The site considered here, on a HEPN domain-containing protein from Cyanophyceae, asks a binder to grip a helical surface that is largely polar. Lysines and arginines lie near aspartate and glutamate, with only scattered nonpolar side chains among them. Covering these charges takes them out of water, so a binder must offer compensating partners while finding enough nonpolar surface to hold on to.

Target sequence: MNEYKKLLSLSLEELEIAALLLDREHYRTCLSRSYYSIYYATQALLLSQNLYASTHKGTIRLFGQHFVKTGQFSSEWAKILSDAYELRQLSDYDADFTGTFAEAKKSLEQAKAFVAEVEKLLNAQ

Starting minibinder, 66 residues: MFKLSKKQLRKALKIAEELSKMPLSPEEKYAFVLDKSDYDIDIEQFFRFLGSAEEAIKEAKRRLKQ

This is the structural model for those sequences.
């Protein structure tokens, strides 16, 4: 009953951390945390429908299949999730990737919007 | 560098051939790739890296020949 609310709480916590990292000019880590906020919100959506994914790619696939294909989210939200995943990959594994303020700020704003959209859907249930 | 299975490559090739025949905006092309790949992020990233349907056709055919 409240398991998806715990995931949403973790998502909101990641947004707070990402905002602190942006303020401290830690752009790579801000990008990573912005992704995890989106990831946890997506996991909350999946769990609310008794859907489970154990991998990042599986999470993205199920989100597309069950929330974008059905029309509950436009394809723009799938792009936000996919872009955030790619930026997290770069931040974690590409030593030459530093990230910019503009990239980090945009990713954080997209993450805030994504989480807010998930909150609206879950609260209307 | 990302790797695609032969099954993924055949799917990507079919998607790219369909895309090359349609006058779609960039946003419409992206939505088409996501939908036809059944939200396979590896296929989506393949198209994003190559930037056009024409390049995706060439690269998919090259890899399938190996």
């Amino acid at each position: 009953m409240n398991e998806y609310k715990k995931l949403l709480s973790l998502s909101l916590e990641e947004l707070e951390i990402a905002a602190l990292l942006l303020d401290r000019e830690h752009y790579r880590t801000c990008l990573s945390r912005s992704y995890y906020s989106i990831y946890y919100a997506t996991q909350a959506l999946l769990l609310s429908q008794n859907l489970y994914a154990s991998t990042h790619k599986g999470t993205i696939r199920l989100f597309g299949q069950h929330f974008v294909k059905t029309g509950q989210f436009s394809s723009e939200w799938a792009k936000i999730l996919s872009d955030a995943y790619e930026l997290r990959q770069l931040s974690d594994y590409d030593a030459d990737f530093t990230g910019t303020f503009a990239e980090a700020k945009k990713s954080l704003e997209q993450a805030k919007a994504f989480v807010a959209e998930v909150e609206k859907l879950l609260n209307a249930q | 560098m990302f790797k695609l299975s032969k099954k993924q490559l055949r799917k990507a090739l079919k998607i790219a051939e369909e895309l090359s025949k349609m006058p779609l905006s960039p946003e419409e092309k992206y939505a088409f790739v996501l939908d036809k790949s059944d939200y396979d992020i590896d296929i989506e990233q393949f198209f994003r890296f190559l930037g056009s349907a024409e390049e995706a056709i060439k690269e998919a055919k090259r890899r399938l020949k190996q």

The binder starts with Y30, in its second helix, against target K79. In the following loop, D38 and D40 pair with target R61, and Y39 rests on target G64, Q65 and V68. The third helix brings I41 against target K57, I60, S82 and Y85, while D42 pairs with target K57, E44 hydrogen-bonds to target S82, and R48 pairs with target D83 and E86.

All structures and binding changes described here are computational predictions, not experimental observations. Every mutation is in the binder, and each mutant is compared with its parent, the best design up to that point.

## D42→L

Predicted affinity falls with D42→L, in the third helix. The aspartate lies against target K57 and forms a salt bridge with it. Leucine is similar in size but cannot complement the lysine's charge, and the model no longer places the binder with confidence. The lost charge pair is a likely cause, and D42 stays.

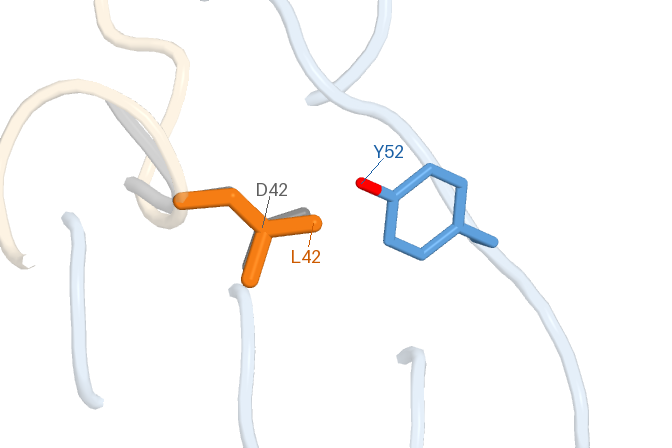
D42→L near target Y52, with the parent laid onto the mutant's pose, the old side chain in gray, the new one in orange and the target residue in blue. Each close-up shows one of several predicted models, with close polar atoms joined by dashes; some don't hold up in repeat predictions, and the text doesn't count them.

## D40→V

The loop mutation D40→V is predicted to be helpful. A salt bridge to target R61 gives way to packing against the same arginine, whose aliphatic stem can accept a nonpolar neighbour. Elsewhere, binder Y30 gains contact with target S75 and a hydrogen bond to the backbone of target K79, and binder Q45 bonds to the backbone of target S82, although binder R48 loses its salt bridge to target E86. The benefit may therefore come partly from a resettling of the wider interface. This mutant becomes the parent.

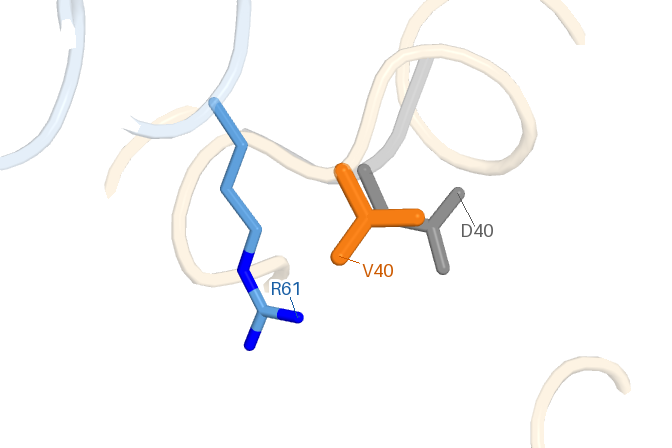
D40→V beside target R61.

## V40→Y and E44→H

When V40→Y in the loop is combined with E44→H in the third helix, predicted affinity falls sharply. In the parent, V40 leans on target R61 and E44 hydrogen-bonds to target S82; the mutant has no reliable bound arrangement. Tyrosine may be too bulky for the loop, or histidine may be a poor substitute for a carboxylate as the serine's partner. The effects cannot be separated, and neither mutation is kept.

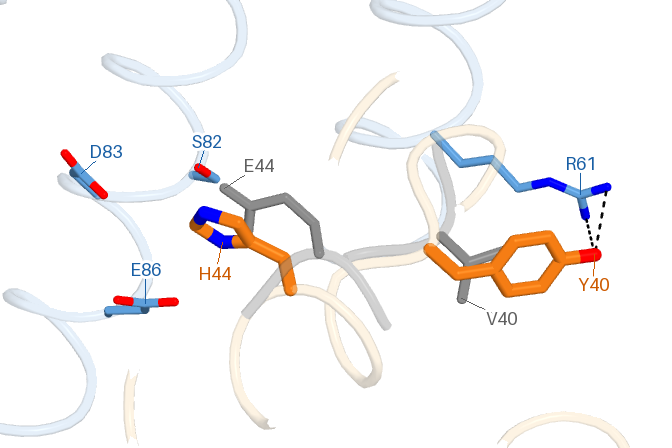
V40→Y and E44→H with target R61, S82, D83 and E86.

## Y30→F and Q45→I

Together, Y30→F in the second helix and Q45→I in the third are predicted to be very harmful. Y30 contacts target S75 and K79 and hydrogen-bonds to the latter's backbone, while Q45 hydrogen-bonds to target S82. Phenylalanine keeps the ring without the hydroxyl, and isoleucine has no side-chain amide. The binder's position becomes uncertain, plausibly because one or both polar groups helped to fix it. The parent is retained.

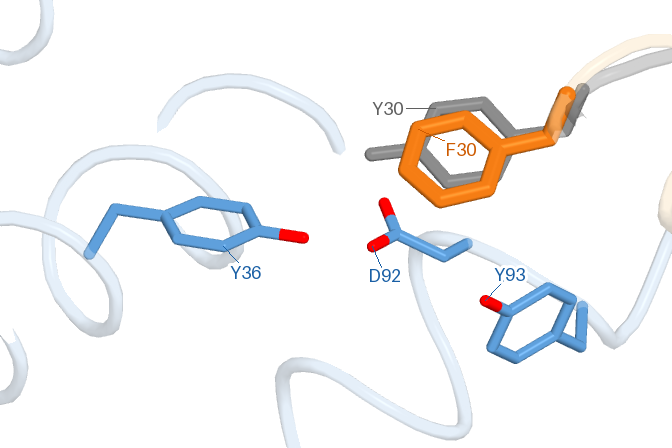
Y30→F with target Y36, D92 and Y93, the parent superimposed on the mutant's pose.

## A31→S and Q45→R

Predicted affinity falls steeply for A31→S with Q45→R. A31, in the second helix, has no persistent contact with the target, whereas Q45 bonds to target S82. Serine favors helices less than alanine does, and arginine brings extra length and a positive charge, so either could disturb the fit. With no trustworthy complex to inspect, this mutant alone cannot distinguish them, and it is set aside.

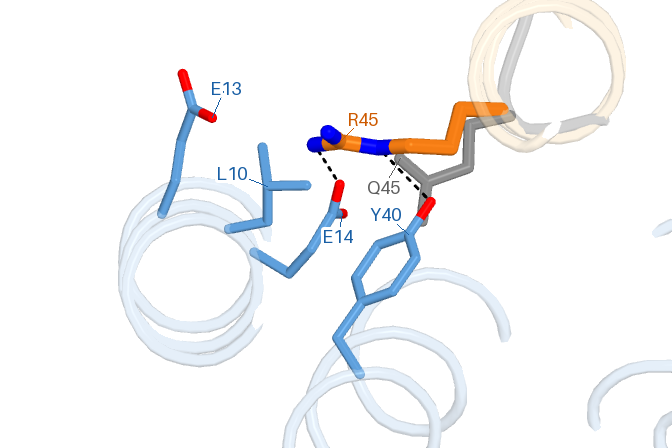
Q45→R with target L10, E13, E14 and Y40, the parent overlaid on the mutant's pose.

## E44→D and Q45→R

With the adjacent mutations E44→D and Q45→R, predicted affinity rises. The shorter D44 still hydrogen-bonds to target S82. R45 preserves the glutamine's bonds to that serine, lies along target S82 and E86, and adds a salt bridge to target D83, a natural match for this acidic patch. Meanwhile, binder Y30 loses its contact with target S75 and its bond to the target K79 backbone, and binder I41 loses contact with target S82.

Both mutations are carried forward, and the gain belongs to the pair. Since arginine is acceptable here, the preceding loss may reflect A31→S, or a need for the shorter D44 beside R45.

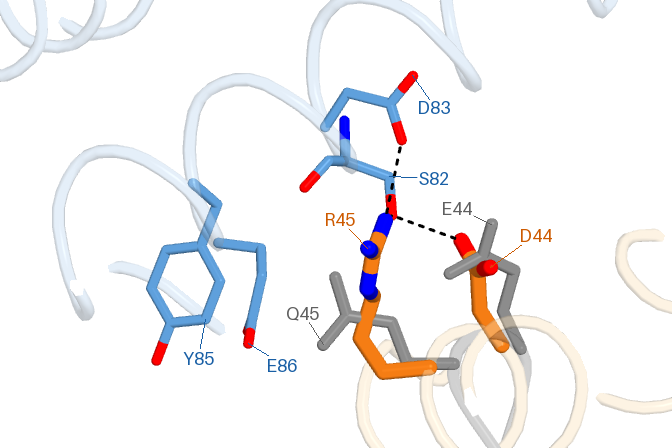
E44→D and Q45→R with target S82, D83, Y85 and E86.

## A31→Q and D38→A

The combination of A31→Q and D38→A is predicted to be strongly harmful. A31 only grazes target S75, but D38 is closely engaged: it forms a salt bridge and a backbone hydrogen bond with target R61, and both contacts and hydrogen-bonds to target Q65. Removing its carboxylate could explain why the model finds no convincing complex, although a larger residue at position 31 could also contribute. Both mutations are dropped.

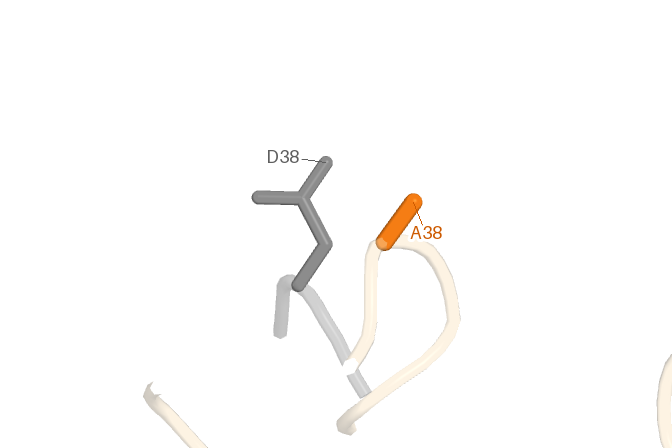
D38→A with the parent laid onto the mutant's pose and no target residue near enough to draw.

## F49→H

F49→H, in the third helix, raises predicted affinity. Phenylalanine makes no lasting contact with the target, whereas histidine hydrogen-bonds to target E86. Binder R45 also gains a salt bridge to that glutamate. Histidine retains a flat ring but adds a hydrogen-bond donor, which appears to suit the edge of the acidic patch. H49 joins the parent.

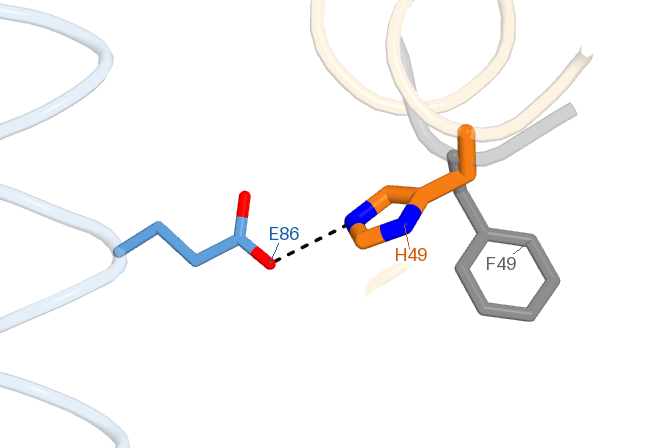
F49→H beside target E86.

## A31→V and I41→M

A large fall in predicted affinity follows A31→V with I41→M. In the parent, A31 lies just within reach of target S75, and I41 sits against target K57, I60 and Y85. The mutant cannot be placed reliably. Flexible methionine may fill the isoleucine's space less well, or branched valine may strain the second helix. Every mutant that replaces A31 has fared badly, but none changes it alone, so a preference for alanine is only suggested. The parent stands.

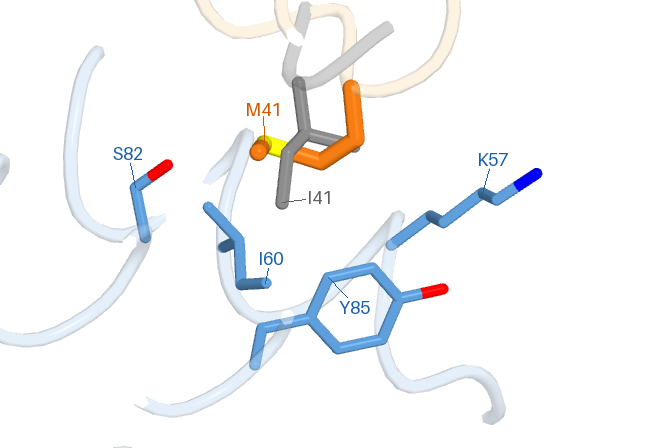
I41→M with target K57, I60, S82 and Y85.

## R45→Y

R45→Y is predicted to be harmful. Tyrosine still lies against target S82 and E86 and hydrogen-bonds to their backbones, but the arginine's salt bridges to target D83 and E86 disappear. New contacts from binder Y30 to target S75 and from binder R48 to target S82 do not make up the difference. Positive charge at position 45 thus seems to contribute something that bulk and hydrogen bonding cannot replace, and R45 is kept.

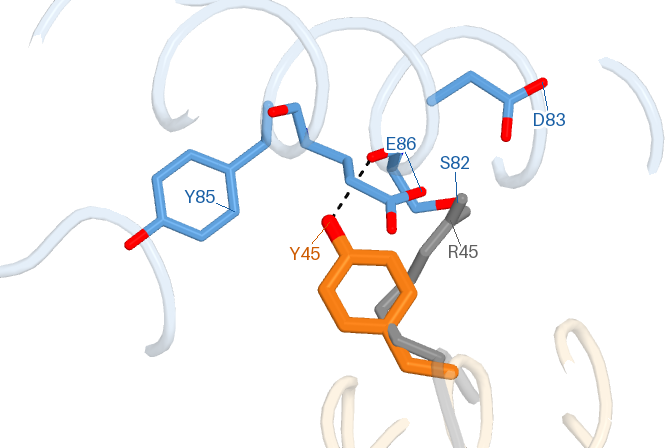
R45→Y with target S82, D83, Y85 and E86.

## D35→N

Predicted affinity falls markedly with D35→N, in the second helix. The aspartate makes only marginal contact with target K69, yet exchanging it for a neutral amide of similar shape leaves the binding mode unresolved. Direct contacts do not explain a loss this large. Longer-range attraction to the target's basic residues is one possibility. D35 remains.

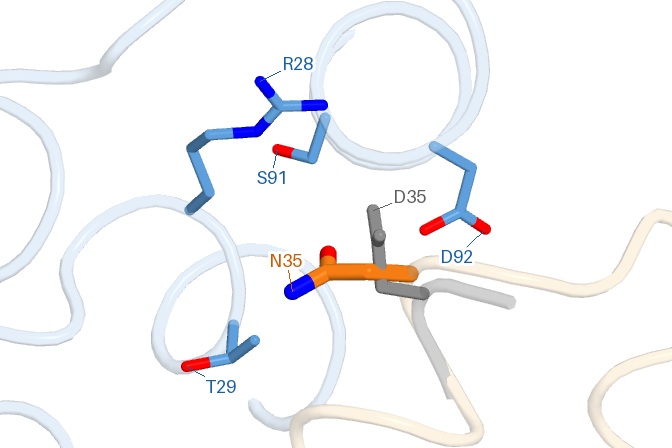
D35→N with target R28, T29, S91 and D92, the parent superimposed on the mutant's pose.

## Y39→T

In the loop, Y39→T is predicted to be very harmful. The tyrosine spreads across target R61, G64, Q65, V68 and K69 and hydrogen-bonds to the backbone of that lysine. Glycine leaves an opening on a helix surface that a flat ring can cover. Threonine is probably too short to span it, and the mutant adopts no dependable pose. The parent is unchanged.

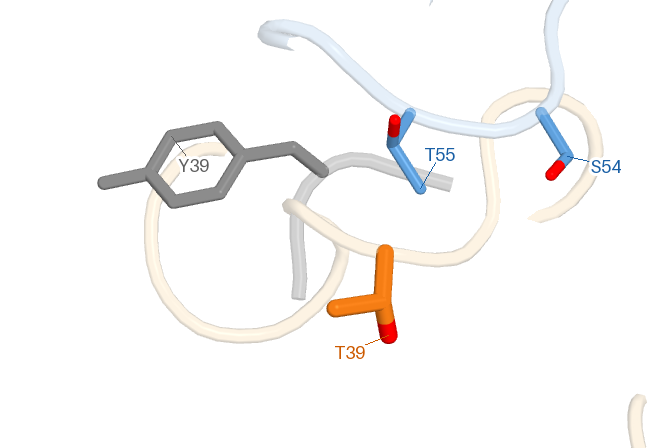
Y39→T with target S54 and T55, the parent overlaid on the mutant's pose.

## F2→R

Near the binder's N terminus, F2→R causes predicted affinity to fall sharply. The phenylalanine rests against target E86. Although arginine could in principle pair with that glutamate, it makes no sustained target contact, and a new contact between binder R48 and target K79 does not compensate. The ring may provide a fit that a flexible, well-solvated side chain cannot, even one of complementary charge. F2 is retained.

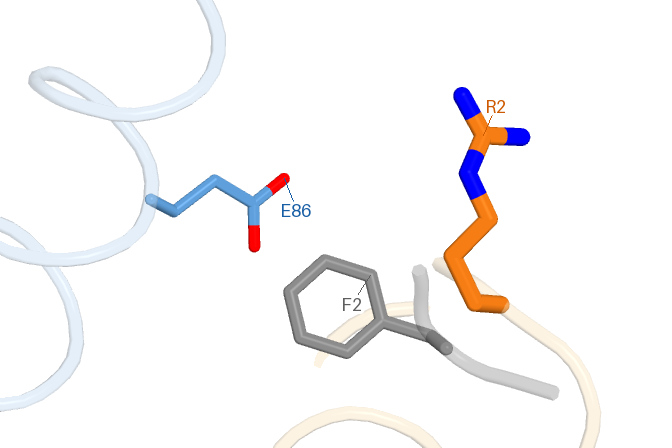
F2→R with target E86.

## Y39→S

Predicted affinity falls far below the parent's with Y39→S. Serine has a hydroxyl, but lacks both the ring that covers the target helix from R61 to K69 and the tyrosine's reach toward the K69 backbone. The model gives no secure placement. As with threonine, a hydroxyl on a short side chain appears insufficient, and the mutation is discarded.

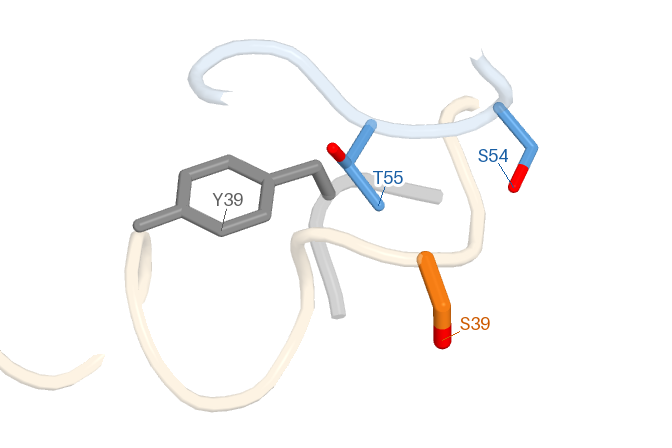
Y39→S with target S54 and T55, the parent laid onto the mutant's pose.

## D42→I

D42→I is predicted to be severely harmful. It removes the salt bridge to target K57, and no well-defined complex remains. Leucine and isoleucine differ in branching and helix preference, yet both lose to aspartate, which points to the missing negative charge as their shared defect. The parent keeps D42.

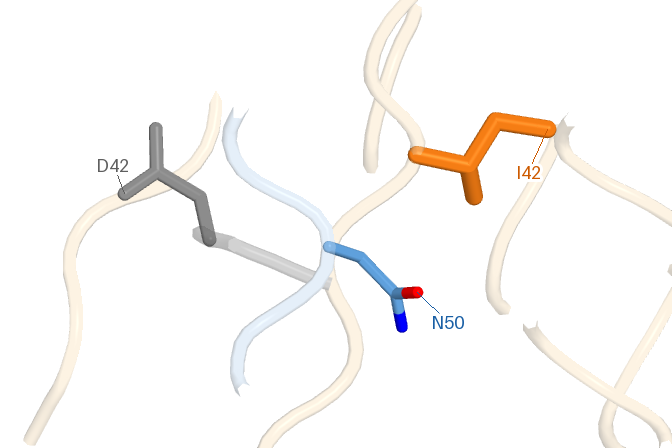
D42→I with target N50, the parent superimposed on the mutant's pose.

## M1→E

With M1→E, at the start of the binder, predicted affinity falls greatly. Methionine lies against target Q89 in the parent, while the mutant's position is uncertain. Glutamate may give up useful nonpolar contact or be repelled by the nearby acidic patch, but the modelled contact alone does not account for the size of the loss. M1 stays.

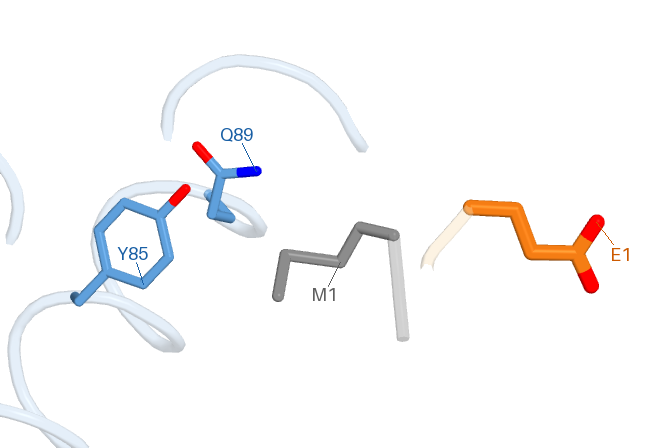
M1→E with target Y85 and Q89.

## Y39→Q

The mutation Y39→Q is predicted to be highly harmful. Glutamine reaches farther than serine or threonine and can form hydrogen bonds, but the tyrosine's broad contact around target G64 and V68 again gives way to an unreliable pose. All three replacements lack the aromatic ring, suggesting that its size and flat shape matter here. Y39 is preserved.

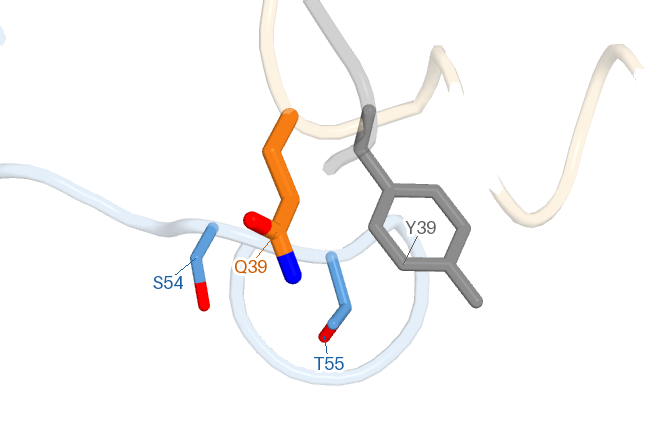
Y39→Q with target S54 and T55, the parent overlaid on the mutant's pose.

## V40→D and I41→W

Predicted affinity rises when V40→D is paired with I41→W. Tryptophan maintains the isoleucine's contacts with target K57, I60 and Y85, extends to target S82 and E86, and hydrogen-bonds to the S82 backbone. An indole offers a broad surface and an NH donor, which plausibly suits this partly polar region. The restored D40 only brushes target R61, without its original salt bridge, and binder R45 loses a hydrogen bond to target S82. The new contacts centre on W41, but it is not tested alone, so the gain is assigned to the pair. Both mutations are kept.

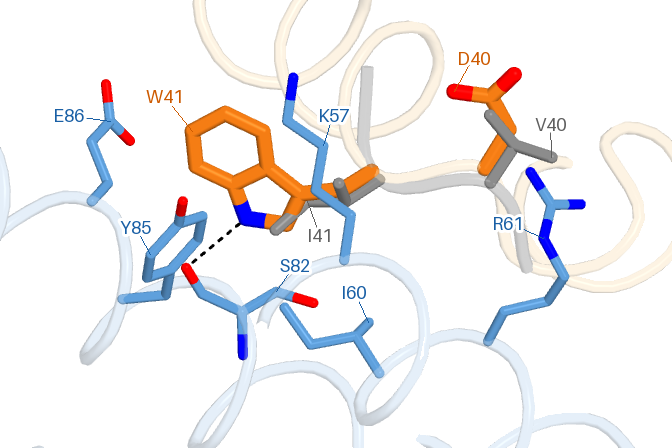
V40→D and I41→W with target K57, I60, R61, S82, Y85 and E86.

## The resulting design

This last mutant is the best design overall, with predicted affinity far above that of the start. Its net mutations are I41→W, E44→D, Q45→R and F49→H, all in the third helix, and its interface is modelled with confidence.

Final sequence: MFKLSKKQLRKALKIAEELSKMPLSPEEKYAFVLDKSDYDWDIDRFFRHLGSAEEAIKEAKRRLKQ

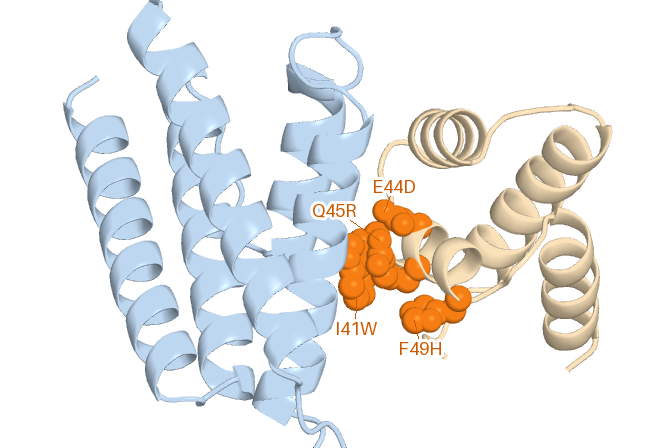
The whole final complex, with the target in pale blue, the binder in pale orange and side chains that differ from the start as orange spheres.

The predictions favor a binder with aromatic anchors surrounded by locally matched charges. Binder Y39 covers the target helix around G64 and V68, and W41 spans the surface from target K57 and I60 to Y85 and E86. On the basic side of the site, the favored design has carboxylates at positions 38 and 42, facing target R61 and K57. On the acidic side, it has arginines at 45 and 48 and a histidine at 49, together engaging target D83 and E86, with a hydrogen-bond acceptor at 44 for target S82. Position 40 accepts valine or aspartate, depending on context.

The predictions argue against smaller polar residues at 39, aliphatic residues at 42 and loss of the positive charge at 45. They also favor keeping M1, F2 and D35, despite their modest contacts, and less certainly Y30 and A31, which change only alongside other residues.